# Side chains at the interface of a minibinder and a KOW domain-containing protein

The target was a KOW domain-containing protein from Bradyrhizobium.

Target sequence: MPVDEPIFQIGDRVHLSELGTSRLKKAPAKTGRVVGAGKASKLAFRVLFDGMKTPVSLHQSYLELDNGKP

Starting binder sequence: SKLKKKLLKRFLKKLKKQQEIMKEIFKDDPKKQKIIKKFEVDENKEYSEDELKIRADKNEDIIDDRFGKDPSKSDDKLMEANFEVVKALDKIQ

In silico complex, binder last:
Amino acid sequence: MPVDEPIFQIGDRVHLSELGTSRLKKAPAKTGRVVGAGKASKLAFRVLFDGMKTPVSLHQSYLELDNGKP
Amino acid sequence: SKLKKKLLKRFLKKLKKQQEIMKEIFKDDPKKQKIIKKFEVDENKEYSEDELKIRADKNEDIIDDRFGKDPSKSDDKLMEANFEVVKALDKIQ
């Protein structure tokens, strides 16, 4: 079944998925941290990309958990 | 300060570009057109940081409403413009 529920929590470390990498070529970094939920959709998350002070709202399909990376 | 005014002018320019792209993408959506028009910036007007942040926030609401629900409807030009707005705001903070 397609994922129709939020899959991230605040604090999760994430990186761009294959879809995210292909579509978001001007993203400021490849990795970041979830800092909040999107306003209009429970399937969107505010991501604070590494090195940035301002988060960006992205659909969760653009993101994957970045576990085990230092 | 002179640096902050320069950064605010750059932020304003990025916001205006984002809004022009949104006008085209949402040209057949009268509800979104009303919101875009209400918060449209004038490149020749001086705005405070707070005023520009409010307008950036309203633009983000429109983006979330369409593209945060269905990533297949993302428009590359709009998302690129959004990253430019975010980067410009980041330099001010």
């Amino acid at each position: 079944m397609p994922v129709d529920e939020p899959i991230f929590q605040i604090g999760d470390r994430v990186h761009l998925s294959e879809l995210g990498t292909s579509r978001l070529k001007k993203a400021p970094a490849k990795t970041g941290r979830v800092v909040g939920a999107g306003k209009a959709s429970k399937l969107a998350f505010r991501v604070l990309f590494d090195g940035m002070k301002t988060p960006v709202s992205l659909h969760q399909s653009y993101l994957e958990l970045d576990n085990g990376k230092p | 300060s002179k640096l902050k005014k320069k950064l605010l002018k750059r932020f304003l320019k990025k916001l205006k570009k984002q809004q022009e792209i949104m006008k085209e993408i949402f040209k057949d959506d009268p509800k979104k057109q009303k919101i875009i028009k209400k918060f449209e910036v004038d490149e020749n007007k001086e705005y405070s940081e707070d005023e520009l942040k409010i307008r950036a926030d309203k633009n983000e609401d429109i983006i979330d409403d369409r593209f945060g629900k269905d990533p297949s409807k993302s428009d590359d030009k709009l998302m690129e413009a959004n990253f430019e707005v975010v980067k410009a705001l980041d330099k001010i903070q």

Every structure and binding outcome here came from computation, not from experiment.

## The edges of the interface

With threonine in place of the binder's Gln93, the predicted hold on the target was about the same. Both residues hydrogen-bonded through their backbone to target Lys53, but only glutamine also bonded to target Thr54. That extra bond at the end of the chain appeared to be worth little, and the starting design remained the running best.

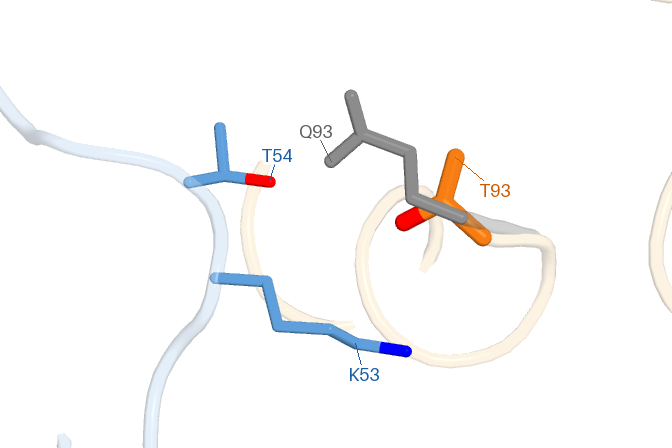
Threonine in place of binder Gln93 beside target Lys53 and Thr54, with the old side chain gray, the new one orange and target residues blue. In every panel, a dashed line is a polar contact in that particular model; the text counts only contacts that most of the models share.

For glutamine in place of Ser74, in the binder's fourth helix, predicted binding was steady. Serine had hydrogen-bonded to target Tyr62 and, through its backbone, to target Arg23, whereas glutamine only grazed Arg23. The contacts did not explain why these losses cost so little. Serine was retained.

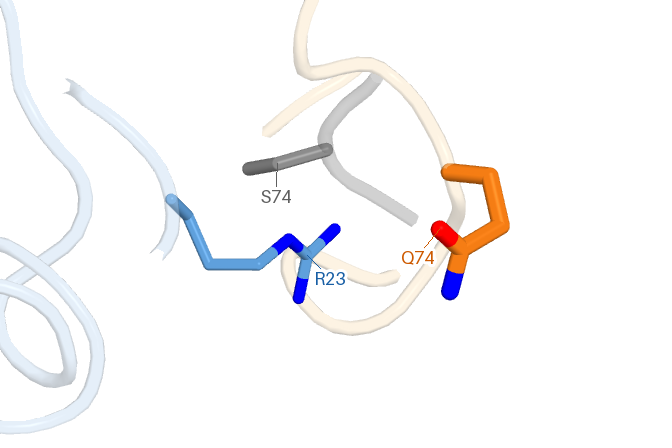
Glutamine in place of binder Ser74 near target Arg23, with the old binder laid onto the new pose.

Carrying glycine in place of Asp61, in its third helix, the binder formed a modelled interaction that roughly matched that of the running best. Aspartate's salt bridge to target Lys39 disappeared, and glycine made no lasting contact. Surface charge pairs often yield little because water solvates both partners well when they are apart, which may have applied here. The substitution was not kept.

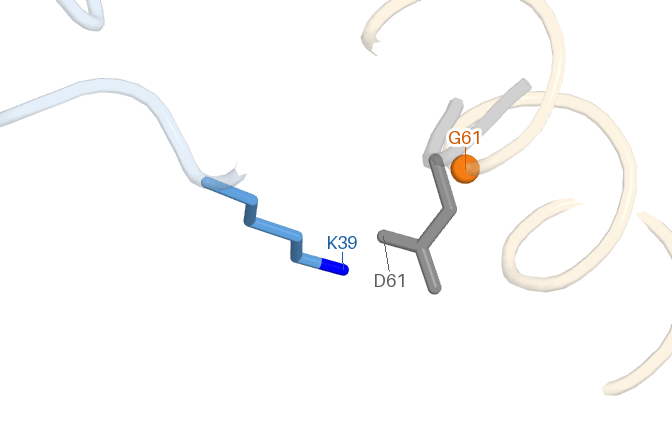
Glycine in place of binder Asp61, near target Lys39.

## The target backbone from Arg23 to Lys26

With asparagine in place of Glu80, in the fourth helix, the binder's predicted hold tightened greatly. Glutamate had simply rested against target Lys26. Asparagine hydrogen-bonded to the backbone of target Arg23, Lys25 and Lys26 while nestling against Leu24 and Lys26. Its short, neutral amide can both donate and accept hydrogen bonds, which probably suited this stretch of backbone better than a carboxylate that can only accept them.

Nearby, binder Phe83 reached target Phe49, binder Glu84 formed a salt bridge with target Lys26, and binder Lys87 met target Met52. A salt bridge between binder Glu60 and target Arg46 was lost. This candidate became the running best, and Asn80 was carried forward.

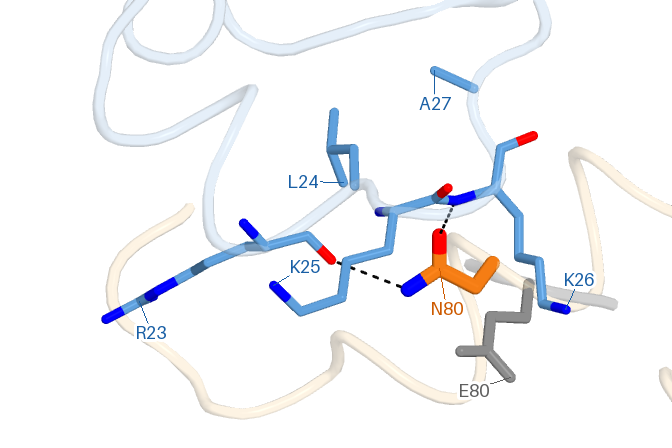
Asparagine in place of binder Glu80, alongside target Arg23 through Ala27.

For tyrosine in place of the binder's new Asn80, computed binding was far lower. Tyrosine leaned on target Lys26 but made none of the backbone hydrogen bonds. Binder Phe83 also lost touch with target Phe49, and binder Glu84 lost its salt bridge. Since glutamate and tyrosine both fared poorly, the site seemed to reward a compact group matched to the backbone more than mere contact with Lys26. Asn80 stayed.

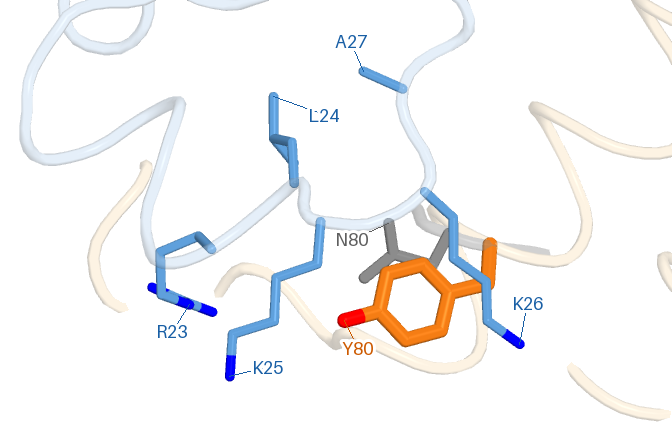
Tyrosine in place of binder Asn80, alongside target Arg23 through Ala27.

## The contact faces of the third and fourth helices

Carrying tyrosine in place of Asp65, the binder formed a predicted interaction on a par with that of the running best. Either side chain at this third-helix position only brushed target Ala40, so the ring apparently found little surface to cover. Elsewhere, binder Glu60 regained its salt bridge to target Arg46 and binder Met79 reached target Leu58, without evident benefit. The candidate was set aside.

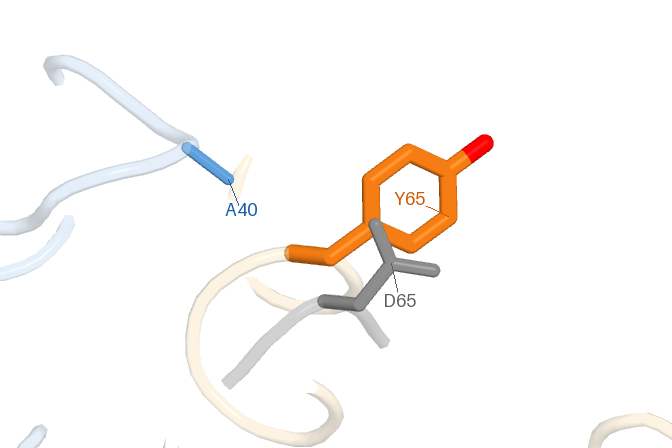
Tyrosine in place of binder Asp65, near target Ala40.

With glutamine in place of Phe83, in the fourth helix, the binder's modelled hold loosened. The phenyl ring had lain among target Leu24, Lys26, Ala27, Pro28, Phe49 and Val56. Glutamine stayed against Lys26, Ala27 and Pro28 but lost the hydrophobic Leu24, Phe49 and Val56. A slimmer, polar side chain was probably a poor filling for this largely nonpolar patch, and Phe83 was kept.

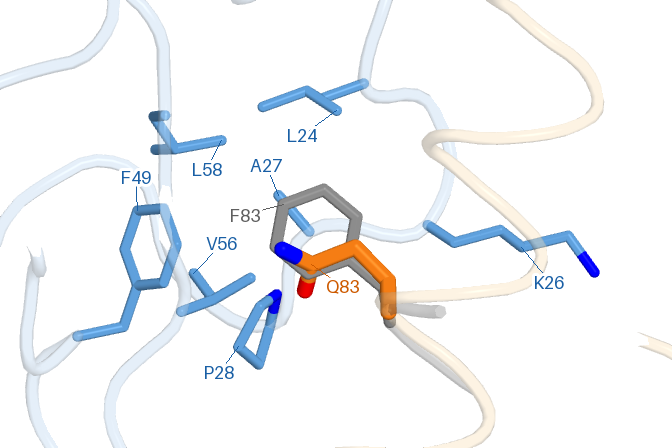
Glutamine in place of binder Phe83, among target residues including Leu24, Pro28, Phe49 and Val56.

For asparagine in place of the binder's Asp61, predicted binding was essentially level. The neutral amide made only glancing contact with target Lys39 where aspartate had formed a salt bridge, while binder Glu60 gained a hydrogen bond to the backbone of target Ser57. Like glycine, asparagine suggested that the charge at position 61 was dispensable. The running best did not change.

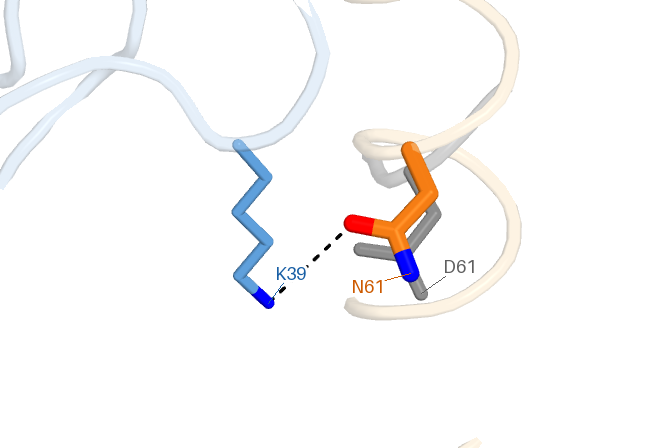
Asparagine in place of binder Asp61, near target Lys39.

Carrying leucine in place of Met79, in the fourth helix, the binder was expected to engage the target about as well as the running best did. Leucine preserved the contact with target Leu24 and added one with target Tyr62. These hydrophobic side chains of similar size seemed interchangeable here, and methionine remained.

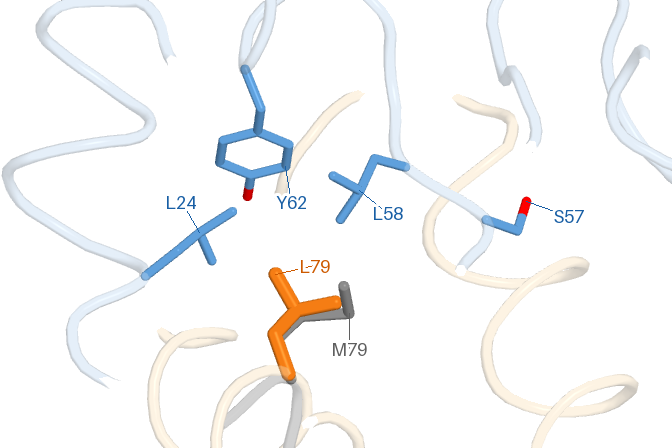
Leucine in place of binder Met79, with target Leu24, Ser57, Leu58 and Tyr62.

## Around target Ser57 and Thr54

With histidine in place of Asp64, in the third helix, the binder's computed hold weakened. Aspartate had hydrogen-bonded to the backbone of target Lys39 and Ala40 and also to target Ser57, linking a loop to a strand. Histidine lay against Ser57 and bonded to it, backbone included, but let go of the loop. A small carboxylate is a good partner for backbone NH groups, a role the bulkier ring apparently could not fill. Asp64 was retained.

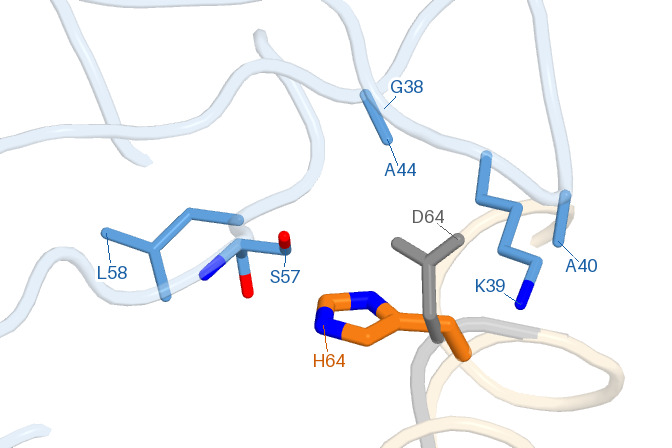
Histidine in place of binder Asp64, with target residues including Gly38, Lys39, Ala40 and Ser57.

For glutamate in place of Asp90, late in the binder's fourth helix, predicted binding was lower. The local contacts did not explain the drop: like aspartate, glutamate touched target Met52 and Lys53 and hydrogen-bonded to the backbone of Lys53 and Thr54 and to the Thr54 side chain.

Elsewhere, however, the backbones of binder Gly68 and Gln93 lost their bonds to target Ser41 and Lys53, respectively, and binder Lys87 left target Met52. Despite new contacts from binder Glu60 and Asp64, accommodating the longer side chain may have shifted the binder unfavorably. The substitution was dropped.

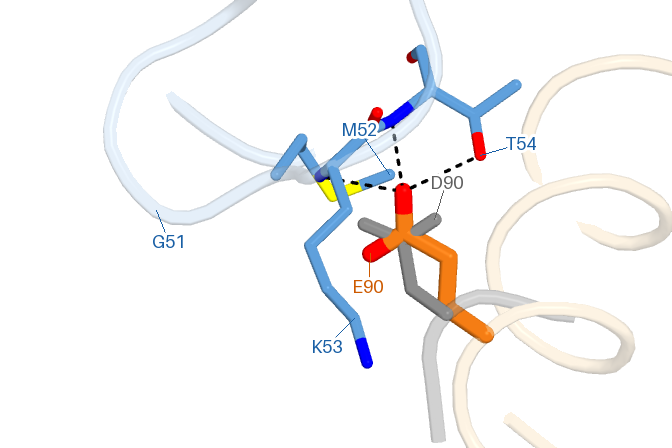
Glutamate in place of binder Asp90, beside target Gly51 through Thr54.

Carrying lysine in place of Leu89, the binder formed a modelled interaction comparable to that of the running best. Both side chains merely skimmed target Thr54. Although it adjoined binder Asp90, this position seemed peripheral enough to accept either a hydrophobic or a charged residue. Leucine stayed.

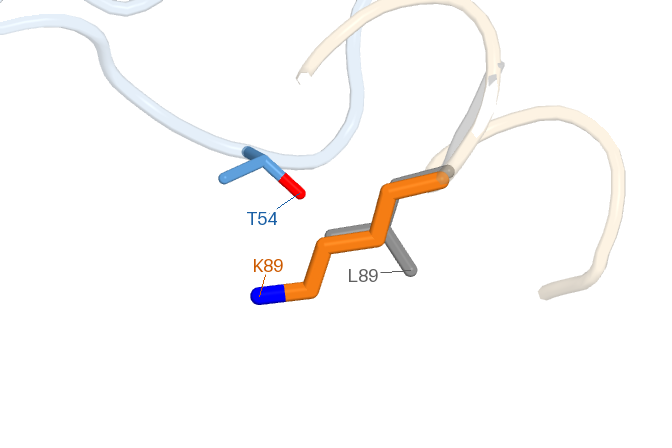
Lysine in place of binder Leu89, near target Thr54.

With isoleucine in place of Asp90, the binder's predicted hold loosened sharply. Isoleucine touched only target Met52, and all of aspartate's hydrogen bonds to target Lys53 and Thr54 vanished. Binder Val86 also traded its contact with Thr54 for one with Met52. A hydrocarbon side chain cannot satisfy a loop's polar groups, so the two substitutions at position 90 together suggested that hydrogen bonding mattered most and that length mattered too. Asp90 was kept.

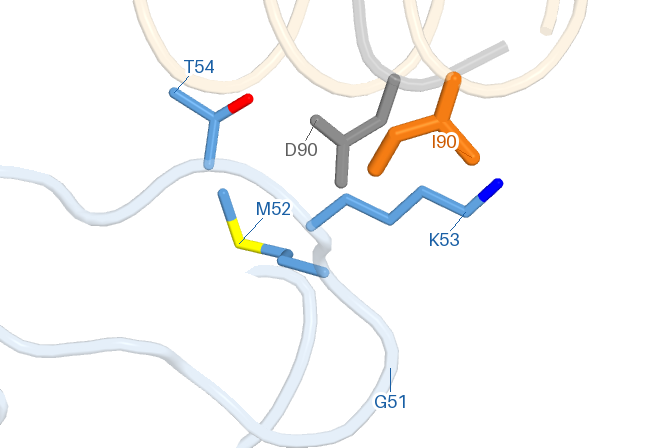
Isoleucine in place of binder Asp90, beside target Gly51 through Thr54.

For tyrosine in place of Val86, a turn earlier in the same binder helix, computed binding was steady. Tyrosine sat against target Thr54 and Val56 just as valine had. There seemed to be room for the ring, but it found no additional partners, and the candidate was not carried forward.

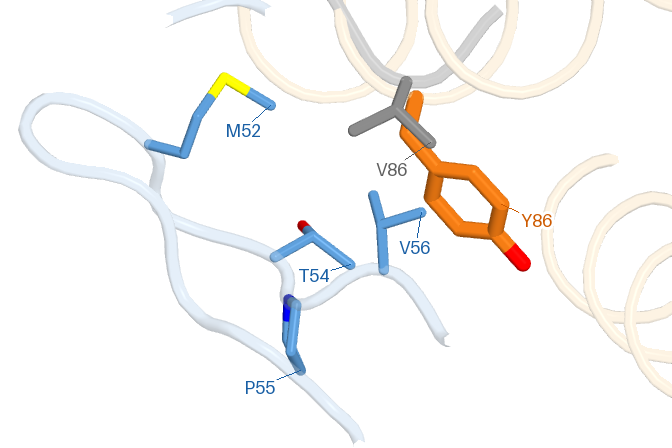
Tyrosine in place of binder Val86, with target Met52, Thr54, Pro55 and Val56.

## The third helix and the adjoining loop

Carrying methionine in place of Phe67, in the third helix, the binder formed a predicted interaction stronger than that of the running best. Phenylalanine had made only marginal contact with target His59, whereas methionine settled against target Ser57, Leu58 and Tyr62. Binder Asp64 also gained close contact with target Gly38 and Lys39, as did binder Pro71 with target Leu19.

A flexible, unbranched side chain could plausibly follow this surface where a rigid ring could not, letting its neighbors fit more snugly as well. This candidate became the running best, with Met67 carried forward alongside Asn80.

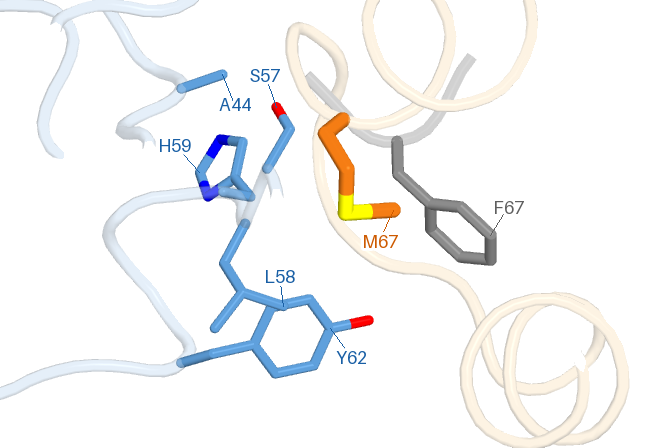
Methionine in place of binder Phe67, with target Ala44, Ser57, Leu58, His59 and Tyr62.

With aspartate in place of Ser72, in the loop between the third and fourth helices, the binder's modelled hold was essentially unchanged. Both residues hydrogen-bonded to target Arg23 through their backbone, a contact that need not depend on the side chain. The added negative charge formed no salt bridge, and binder Asp76 lost some close contact with Arg23. Serine remained.

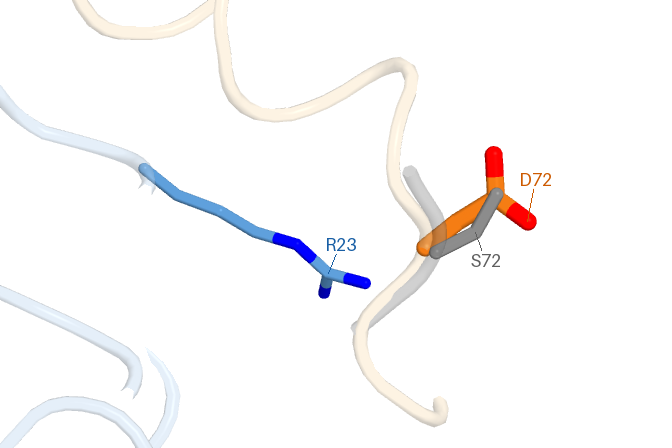
Aspartate in place of binder Ser72, near target Arg23.

For tyrosine in place of the binder's Asp61, predicted binding was lower. The ring lay against target Lys39 and Ala40, replacing the salt bridge to Lys39. Glycine and asparagine had given up that bridge without penalty, though before Met67 was present, so bulk was a likelier cause than lost charge. Consistent with a shifted helix, binder Gly68 lost its backbone bond to target Ser41, and binder Met67 exchanged contact with target Ser57 for His59. The substitution was not adopted.

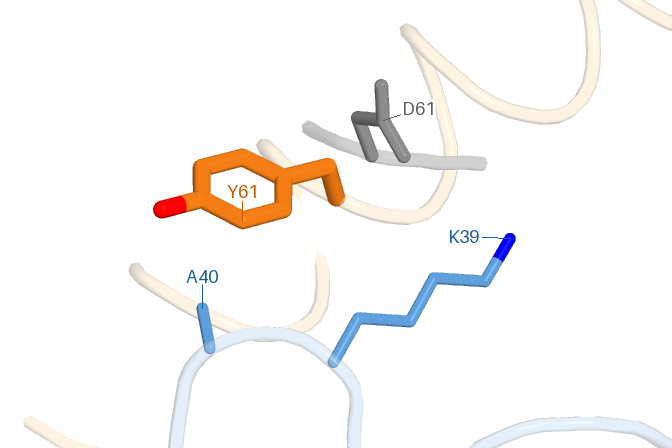
Tyrosine in place of binder Asp61, beside target Lys39 and Ala40.

## The interface as a whole

The best candidate overall carried asparagine in place of Glu80 and methionine in place of Phe67. Its interface was modelled with confidence, and its predicted binding ranked far above that of the starting design.

Its sequence was: SKLKKKLLKRFLKKLKKQQEIMKEIFKDDPKKQKIIKKFEVDENKEYSEDELKIRADKNEDIIDDRMGKDPSKSDDKLMNANFEVVKALDKIQ

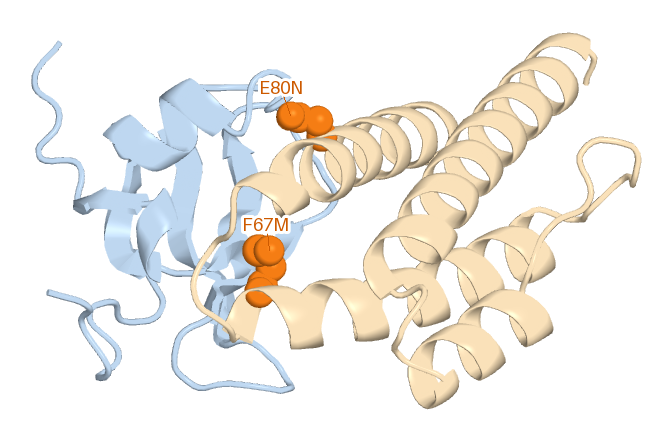
The whole final complex, with the target pale blue, the binder pale orange and the side chains that differ from the start as orange spheres.

The predictions favored a binder that met the target's loop backbone with short polar side chains. Binder Asn80 served the target stretch from Arg23 to Lys26, binder Asp64 joined target Lys39 and Ala40 to Ser57, and binder Asp90 held target Lys53 and Thr54. Between these anchors, they favored nonpolar side chains of suitable shape: phenylalanine at binder position 83 against target Leu24, Phe49 and Val56, and flexible methionine at position 67 against target Ser57, Leu58 and Tyr62.

Methionine or leucine served at binder position 79, and valine or tyrosine at 86, while the substitutions tried at 65, 72, 74, 89 and 93 made little predicted difference. Position 61 tolerated small residues with or without a charge. The predictions favored avoiding tyrosine at 61, histidine at 64, phenylalanine at 67, glutamine at 83 and glutamate at 90, and above all the residues that gave up hydrogen bonds to the target backbone along the fourth helix: glutamate or tyrosine at 80, and isoleucine at 90.